Designing a nanobody against a HicA family toxin

A binder at this site had to cover small nonpolar side chains and strand backbone while accommodating the charges beside them: acidic groups on a helix, basic groups on the neighbouring strands and loop. The target was a type II toxin-antitoxin system HicA family toxin from Pleosporales. All structures and changes in binding came from computation, not experiment.

Target sequence: MKVNKRSYGTLRAMFPNTPEERRKEVDWDVFVAALGEAGFAARSGGGSMVSFKERAGTGTIIFHKPHPTPKIDPIMLQSMGKRMNKWFRWHRGVFAVVEKGDLD

Starting nanobody: QVQLVESGGGSVQAGGSLRLSCAASGQISSFLQLGWFRQAPGKEREGVAALDTLLGRTYYADSVKGRFTVSLDNAKNTVYLQMNSLKPEDTALYYCAADEWWTPYQLRPESYAYWGQGTQVTVSA

Predicted structure:
């Protein structure tokens, strides 16, 4: 699945292989944008809930926007990775960086 | 059912300005993306400008960057397009569009479920 360079780094940190990746914090808006690049539309579900829907499928998943600071800590990011693996079969190897001319 | 109604179109000479408005009949706060599109005769509908309420970002076609500004007034339930330094190639029917779902593809027509009927903008040389 092809994503831009910023999203690639964010999504691979959900499945970390290095100490730096295991300590990575991610801004909520960066995470939402990365899931969008990976094919998920987003909708507010009330309060801190955000629903993410596959554009090319039927699957949905809900994540909560962190409070009071909209940053996803490394433990939360890795937990999100486990959920994406369970429900969508995501793993570190499914992502690739989009090259100019790969985009529609 | 939500209705979107555009206004503010008209004729102007090149270099002039216009401000388009799009009023929603329902709560505009229920939409996560709001966009302006245009269609010239014989051409496909194209994205012009959009904003999202999920990440608070704005999006512009390269042809309008620096000249057009999209904004939202929640209290008036209205989205605006300020068009400055207008050119003859900006002549088109302009549509307002909205969707409850956010995607990164804000300037693609297929990302939007709700559409207005359009308002004409004509720019004379």
């Amino acid at each position: 699945m092809k994503v831009n360079k910023r999203s690639y780094g964010t999504l691979r940190a959900m499945f970390p292989n290095t100490p730096e990746e295991r300590r990575k914090e991610v801004d909520w808006d960066v995470f939402v944008a990365a899931l969008g690049e990976a094919g998920f539309a987003a909708r507010s579900g009330g309060g801190s809930m955000v629903s993410f829907k596959e554009r090319a499928g039927t699957g949905t998943i809900i994540f909560h926007k962190p409070h009071p600071t909209p940053k996803i800590d490394p433990i939360m990011l890795q937990s999100m990775g486990k959920r994406m693996n369970k429900w969508f079969r995501w793993h570190r190897g499914v992502f690739a960086v989009v090259e100019k001319g790969d985009l529609d | 059912q939500v209705q979107l109604v555009e206004s503010g179109g008209g004729s102007v000479q090149a270099g002039g300005s216009l401000r388009l408005s799009c009023a929603a009949s329902g709560q505009i706060s229920s939409f996560l993306q709001l966009g302006w599109f245009r269609q010239a005769p014989g051409k496909e509908r194209e994205g012009v400008a959009a904003l999202d309420t999920l990440l608070g970002r704005t999006y512009y076609a390269d042809s309008v960057k620096g000249r057009f500004t999209v904004s939202l007034d929640n209290a008036k339930n209205t989205v605006y397009l300020q068009m400055n330094s207008l050119k003859p190639e900006d002549t088109a029917l302009y549509y307002c569009a909205a969707d409850e779902w956010w995607t990164p593809y804000q300037l693609r027509p297929e990302s939007y479920a709700y559409w207005g009927q359009g308002t004409q903008v004509t720019v004379s040389a």

Residues were numbered sequentially along each chain, without an antibody numbering scheme. Every mutation was in the nanobody, and each variant was built on and compared with the reference, the best design up to that point.

Variant 1. L32->K/L55->D put charges in place of two leucines: L32 in CDR1, which lay against target R43, and L55 in CDR2, which rested on target helix residues D29 and V32. Predicted binding was sharply reduced. No reliable binding pose emerged, plausibly because each new charge faced a like charge on the target.

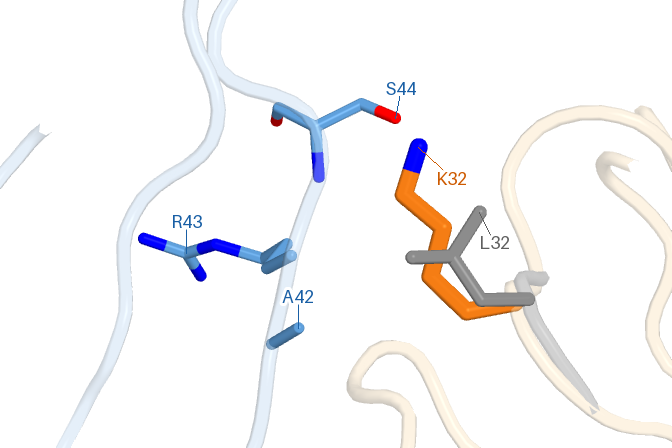
L32->K overlaid on the reference pose near target A42, R43 and S44, with the old side chain gray, the new one orange and target residues blue. Each close-up shows one of several predicted models, with close polar atoms joined by dashes; the description keeps to bonds found in a majority of the models.

Variant 2. L55->I/R108->I changed the leucine on target D29 and V32, along with a CDR3 arginine that had no lasting target contact. The modelled interface deteriorated. I55 met the same two residues and I108 found no partner, so the contacts did not explain the loss.

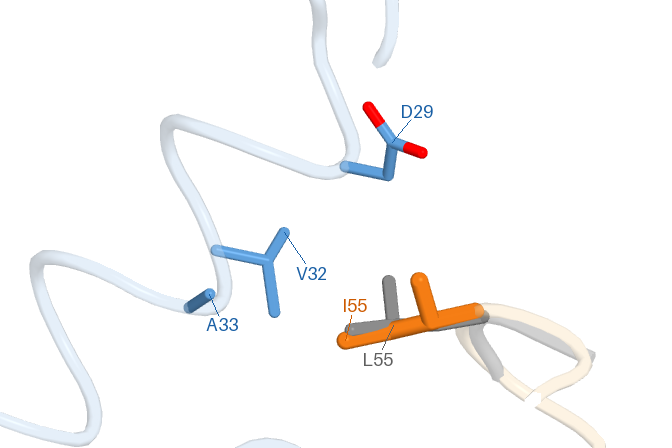
L55->I beside target D29, V32 and A33.

Variant 3. W101->Q/W102->Y replaced adjacent CDR3 tryptophans. W101 had spread across target strand residues A41, A42, R43, S51 and K53, while W102 touched target V32 and A42 and shared a backbone hydrogen bond with A42. Predicted binding was greatly reduced, and the nanobody could not be placed with confidence. The smaller, more polar side chains probably buried too little surface.

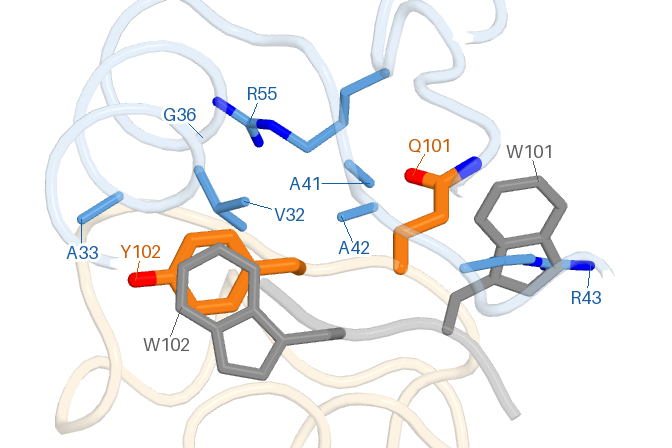
W101->Q/W102->Y with target residues including V32, A41, A42 and R43.

Variant 4. W102->F/P104->R altered the tryptophan on target V32 and A42 and the CDR3 proline against target G36. The modelled interface deteriorated severely, leaving no dependable pose. Phenylalanine may have underfilled the tryptophan's space, or arginine may have fitted poorly so close to the helix.

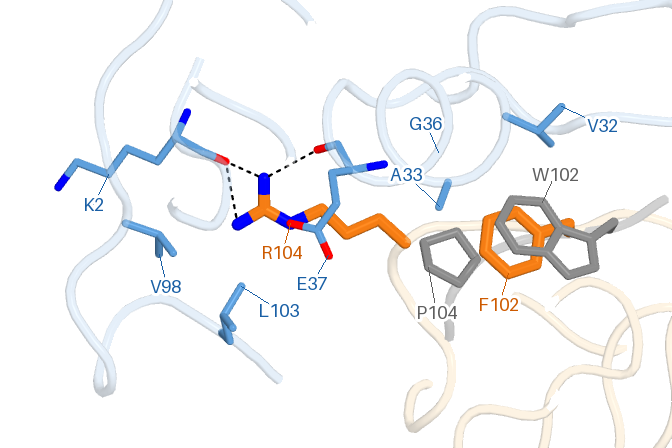
W102->F/P104->R with target residues including V32, A33, G36 and E37.

Variant 5. L55->N/P104->L changed two contacts with the target helix, the first at D29 and V32, the second at G36. A large reduction in predicted binding followed, with no convincing docked arrangement. Asparagine was probably a poor partner for valine, and leucine may have been too long for the proline's place.

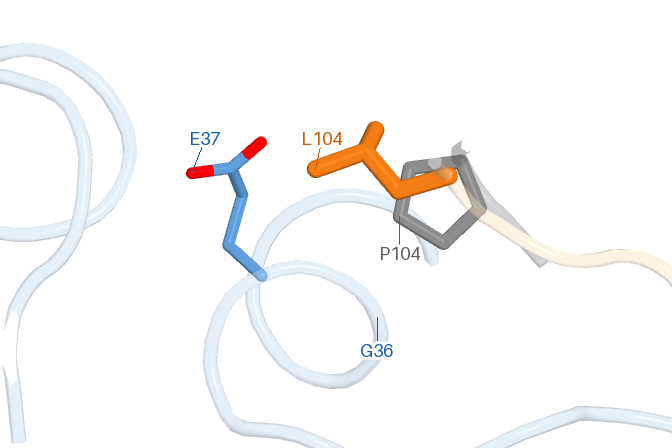
P104->L overlaid on the reference pose beside target G36 and E37.

Variant 6. W101->K/W102->I exchanged the rings lying on the target strands and V32 for a charged chain and a branched one. Predicted binding was much reduced, and the pose became uncertain. Loss of the broad aromatic faces was a likely cause, perhaps compounded by lysine's charge near target R43 and K53.

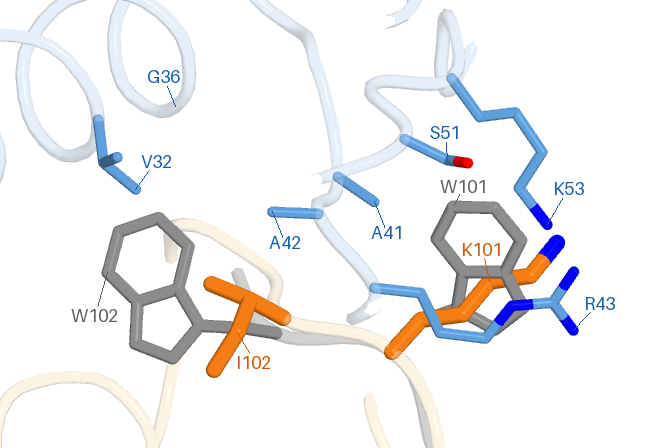
W101->K/W102->I overlaid on the reference pose, with target residues including V32, A42, R43 and K53.

Variant 7. E100->Q/W101->E moved an acidic group one step along CDR3. E100 had only grazed target A42 and R43, whereas W101 covered the strands. The modelled interface deteriorated badly, and no trustworthy pose remained. Even with basic target residues nearby, a carboxylate apparently could not stand in for the ring.

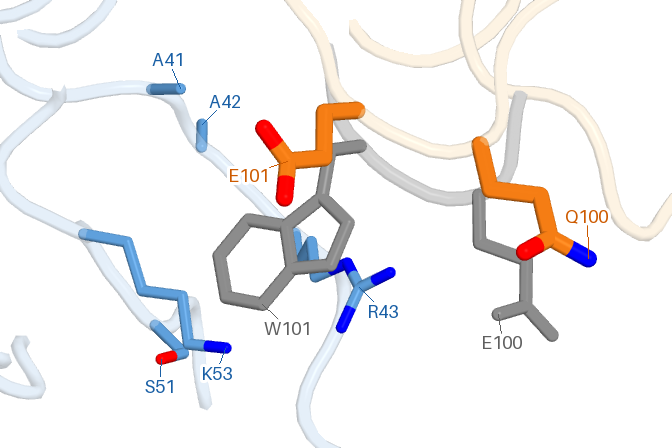
E100->Q/W101->E with target A41, A42, R43, S51 and K53.

Variant 8. W101->E/R108->Y paired the same replacement of the strand-covering tryptophan with a mutation at a position lacking steady contact. Again predicted binding was strongly reduced, with no settled pose. As the mutation shared with variant 7, W101->E was the likelier cause.

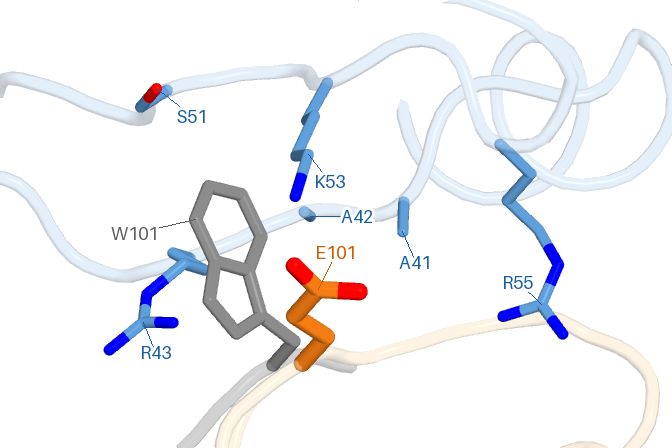
W101->E with target A41, A42, R43, S51, K53 and R55.

Variant 9. L55->F/E100->S enlarged the residue on target D29 and V32 and shortened the one brushing target A42 and R43. Predicted binding improved, and this variant replaced the starting nanobody as the reference. F55 kept both helix contacts, and S100 just reached target R43. Binder P104 and Y105 gained contact with target E37, while W102 stopped packing against target A42. The phenyl ring may have covered the helix more fully, although its effect could not be separated from the serine's.

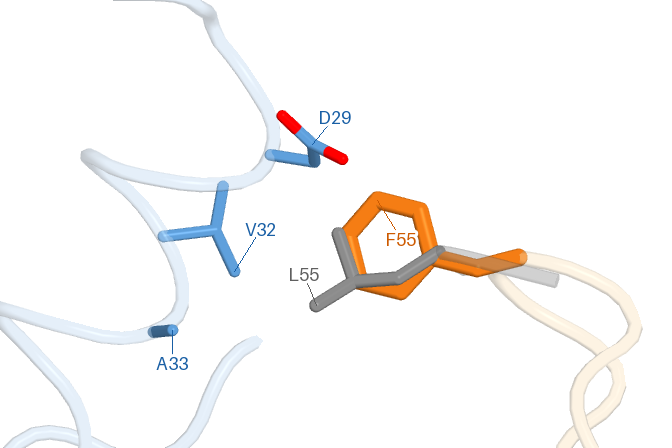
L55->F beside target D29, V32 and A33.

Variant 10. L32->R/L54->D replaced the leucine on target R43 and a CDR2 leucine that skimmed target V32 and S44. The modelled interface deteriorated drastically, giving no credible pose. Repulsion between the two arginines, or the cost of stripping water from aspartate, could have been responsible.

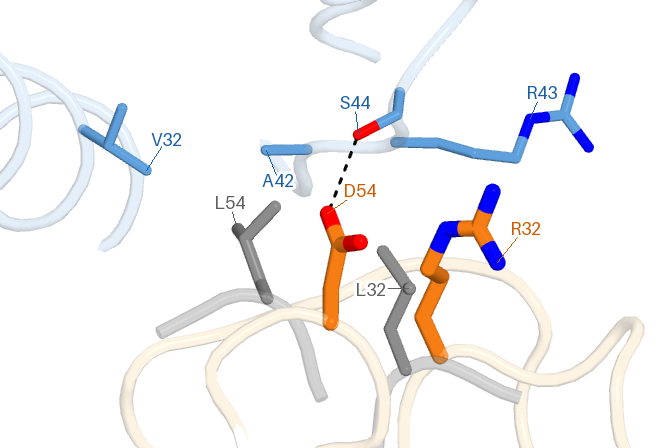
L32->R/L54->D with target V32, A42, R43 and S44.

Variant 11. F55->N/S111->G changed the ring on target D29 and V32 and a CDR3 serine in marginal contact with target R55. Predicted binding was reduced by a wide margin, and the nanobody's placement was unresolved. Together with variants 1 and 5, this suggested that binder position 55 needed nonpolar bulk, though glycine might also have loosened CDR3.

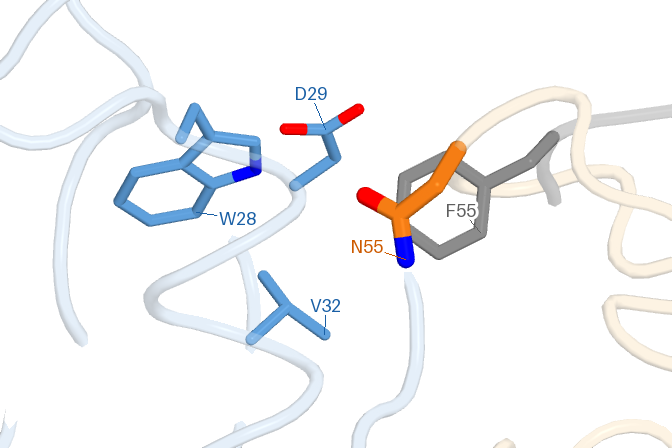
F55->N beside target W28, D29 and V32.

Variant 12. L32->Q/P104->V put an amide where leucine met target R43, and valine where proline met target G36 and E37. The modelled interface improved greatly, and both mutations entered the reference. Q32 still lay against R43 and added a hydrogen bond to the backbone of target S44, while V104 kept only G36. Binder W102 traded packing on target A33 for A42, and T103 and Y105 lost their packing on target A41 and E37, respectively. Glutamine plausibly supplied a hydrogen bond without the positive charge of lysine or arginine, and compact valine may have fitted where longer chains had not. Neither mutation was tested alone.

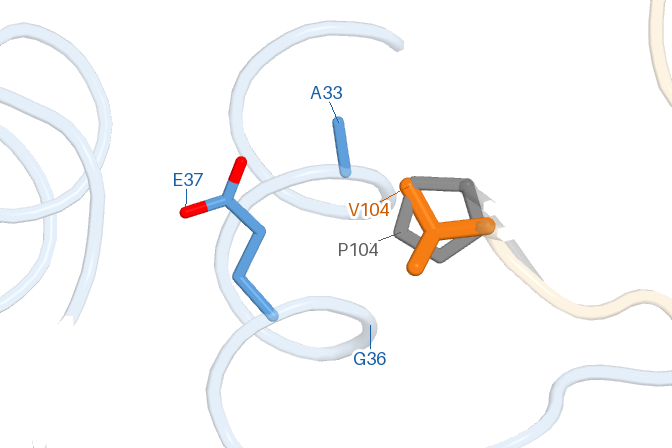
P104->V beside target A33, G36 and E37.

Variant 13. T103->P/S111->A altered two CDR3 residues: T103 lightly touched target A41 and R55, and S111 by now had no persistent partner. Predicted binding was heavily reduced. Neither new residue held a target contact, although W102 regained target A33. Such small shifts hardly explained the drop; proline may have strained the backbone next to the tryptophans.

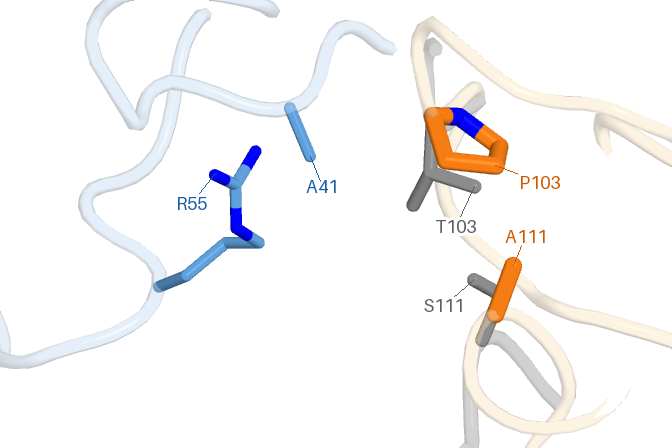
T103->P/S111->A with target A41 and R55.

Variant 14. T103->H/Y105->R changed the same threonine, at the fringe of target A41 and R55, and a CDR3 tyrosine that no longer had a steady contact. Predicted binding improved, making this the reference. H103 settled against target R55, R105 formed a salt bridge with target E37, and W102 picked up target A33. The added packing, the charge pairing or both could have accounted for the gain.

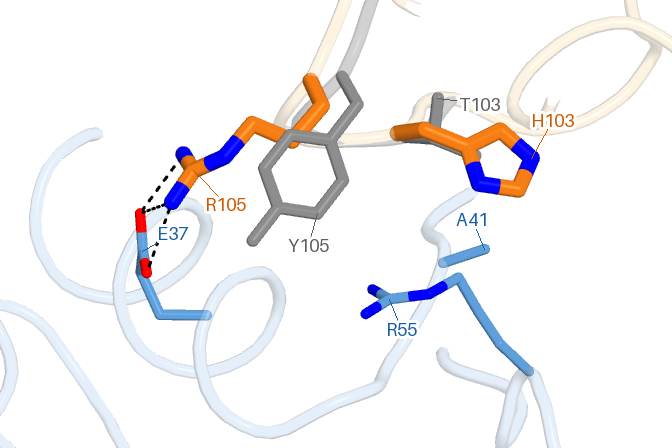
T103->H/Y105->R with target E37, A41 and R55.

Variant 15. F55->P/R57->Y replaced the ring on target D29 and V32 and a CDR2 arginine that lay against D29 and formed a salt bridge with it. The modelled interface deteriorated markedly. P55 scarcely reached D29, Y57 offered it a hydrogen bond, and binder V104 lost a contact with target A33. Less cover for the helix and loss of the ion pair probably both mattered.

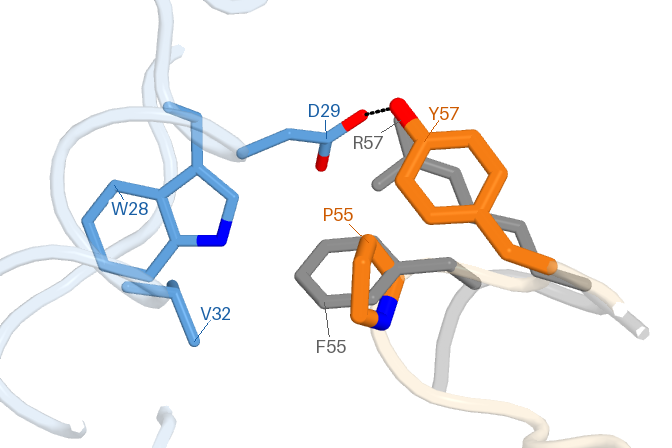
F55->P/R57->Y beside target W28, D29 and V32.

Variant 16. W102->V/R105->F exchanged the tryptophan on target V32, A33 and A42 and the arginine paired with target E37. Predicted binding was steeply reduced. V102 kept the backbone hydrogen bond to A42 but none of the packing, and F105 only grazed E37. Binder Q32 and L54 gained packing on target S44, and V104 shifted from target A33 to E37. These adjustments apparently could not make up for the missing indole ring and salt bridge.

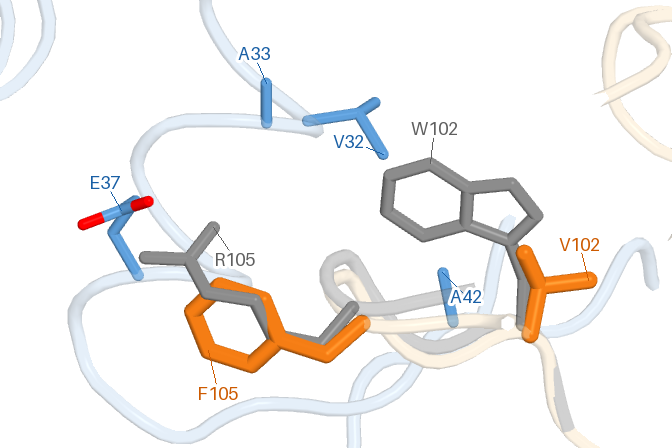
W102->V/R105->F with target V32, A33, E37 and A42.

The best design was variant 14, carrying L32->Q/L55->F/E100->S/T103->H/P104->V/Y105->R. Its interface was modelled with confidence, and its predicted binding was greatly improved over the start.

Final nanobody: QVQLVESGGGSVQAGGSLRLSCAASGQISSFQQLGWFRQAPGKEREGVAALDTLFGRTYYADSVKGRFTVSLDNAKNTVYLQMNSLKPEDTALYYCAADSWWHVRQLRPESYAYWGQGTQVTVSA

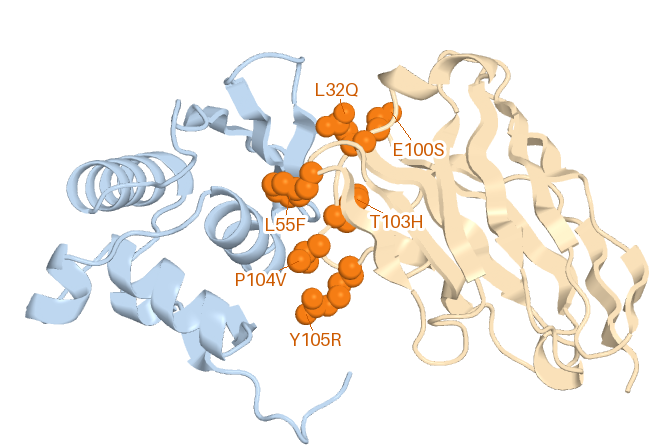
The final complex, with the target pale blue, the nanobody pale orange and side chains that differ from the start as orange spheres.

The predictions favored an aromatic core in the binder: W101 across the target strands, W102 between helix and strand with its backbone bonded to target A42, and F55 over target D29 and V32. Around that core they favored arginines at binder positions 57 and 105, facing target D29 and E37. The basic side of the site was met by Q32, a neutral hydrogen-bonding residue at target R43 and S44, and by the H103 ring against target R55. Compact V104 sat on target A33 and G36.

Because mutations came in pairs, the preference at any one position remained an inference. With that caution, the predictions argued against replacing either tryptophan and, at the other binder positions, against a positive charge at 32, a small polar residue or proline at 55, proline at 103 and a long side chain at 104.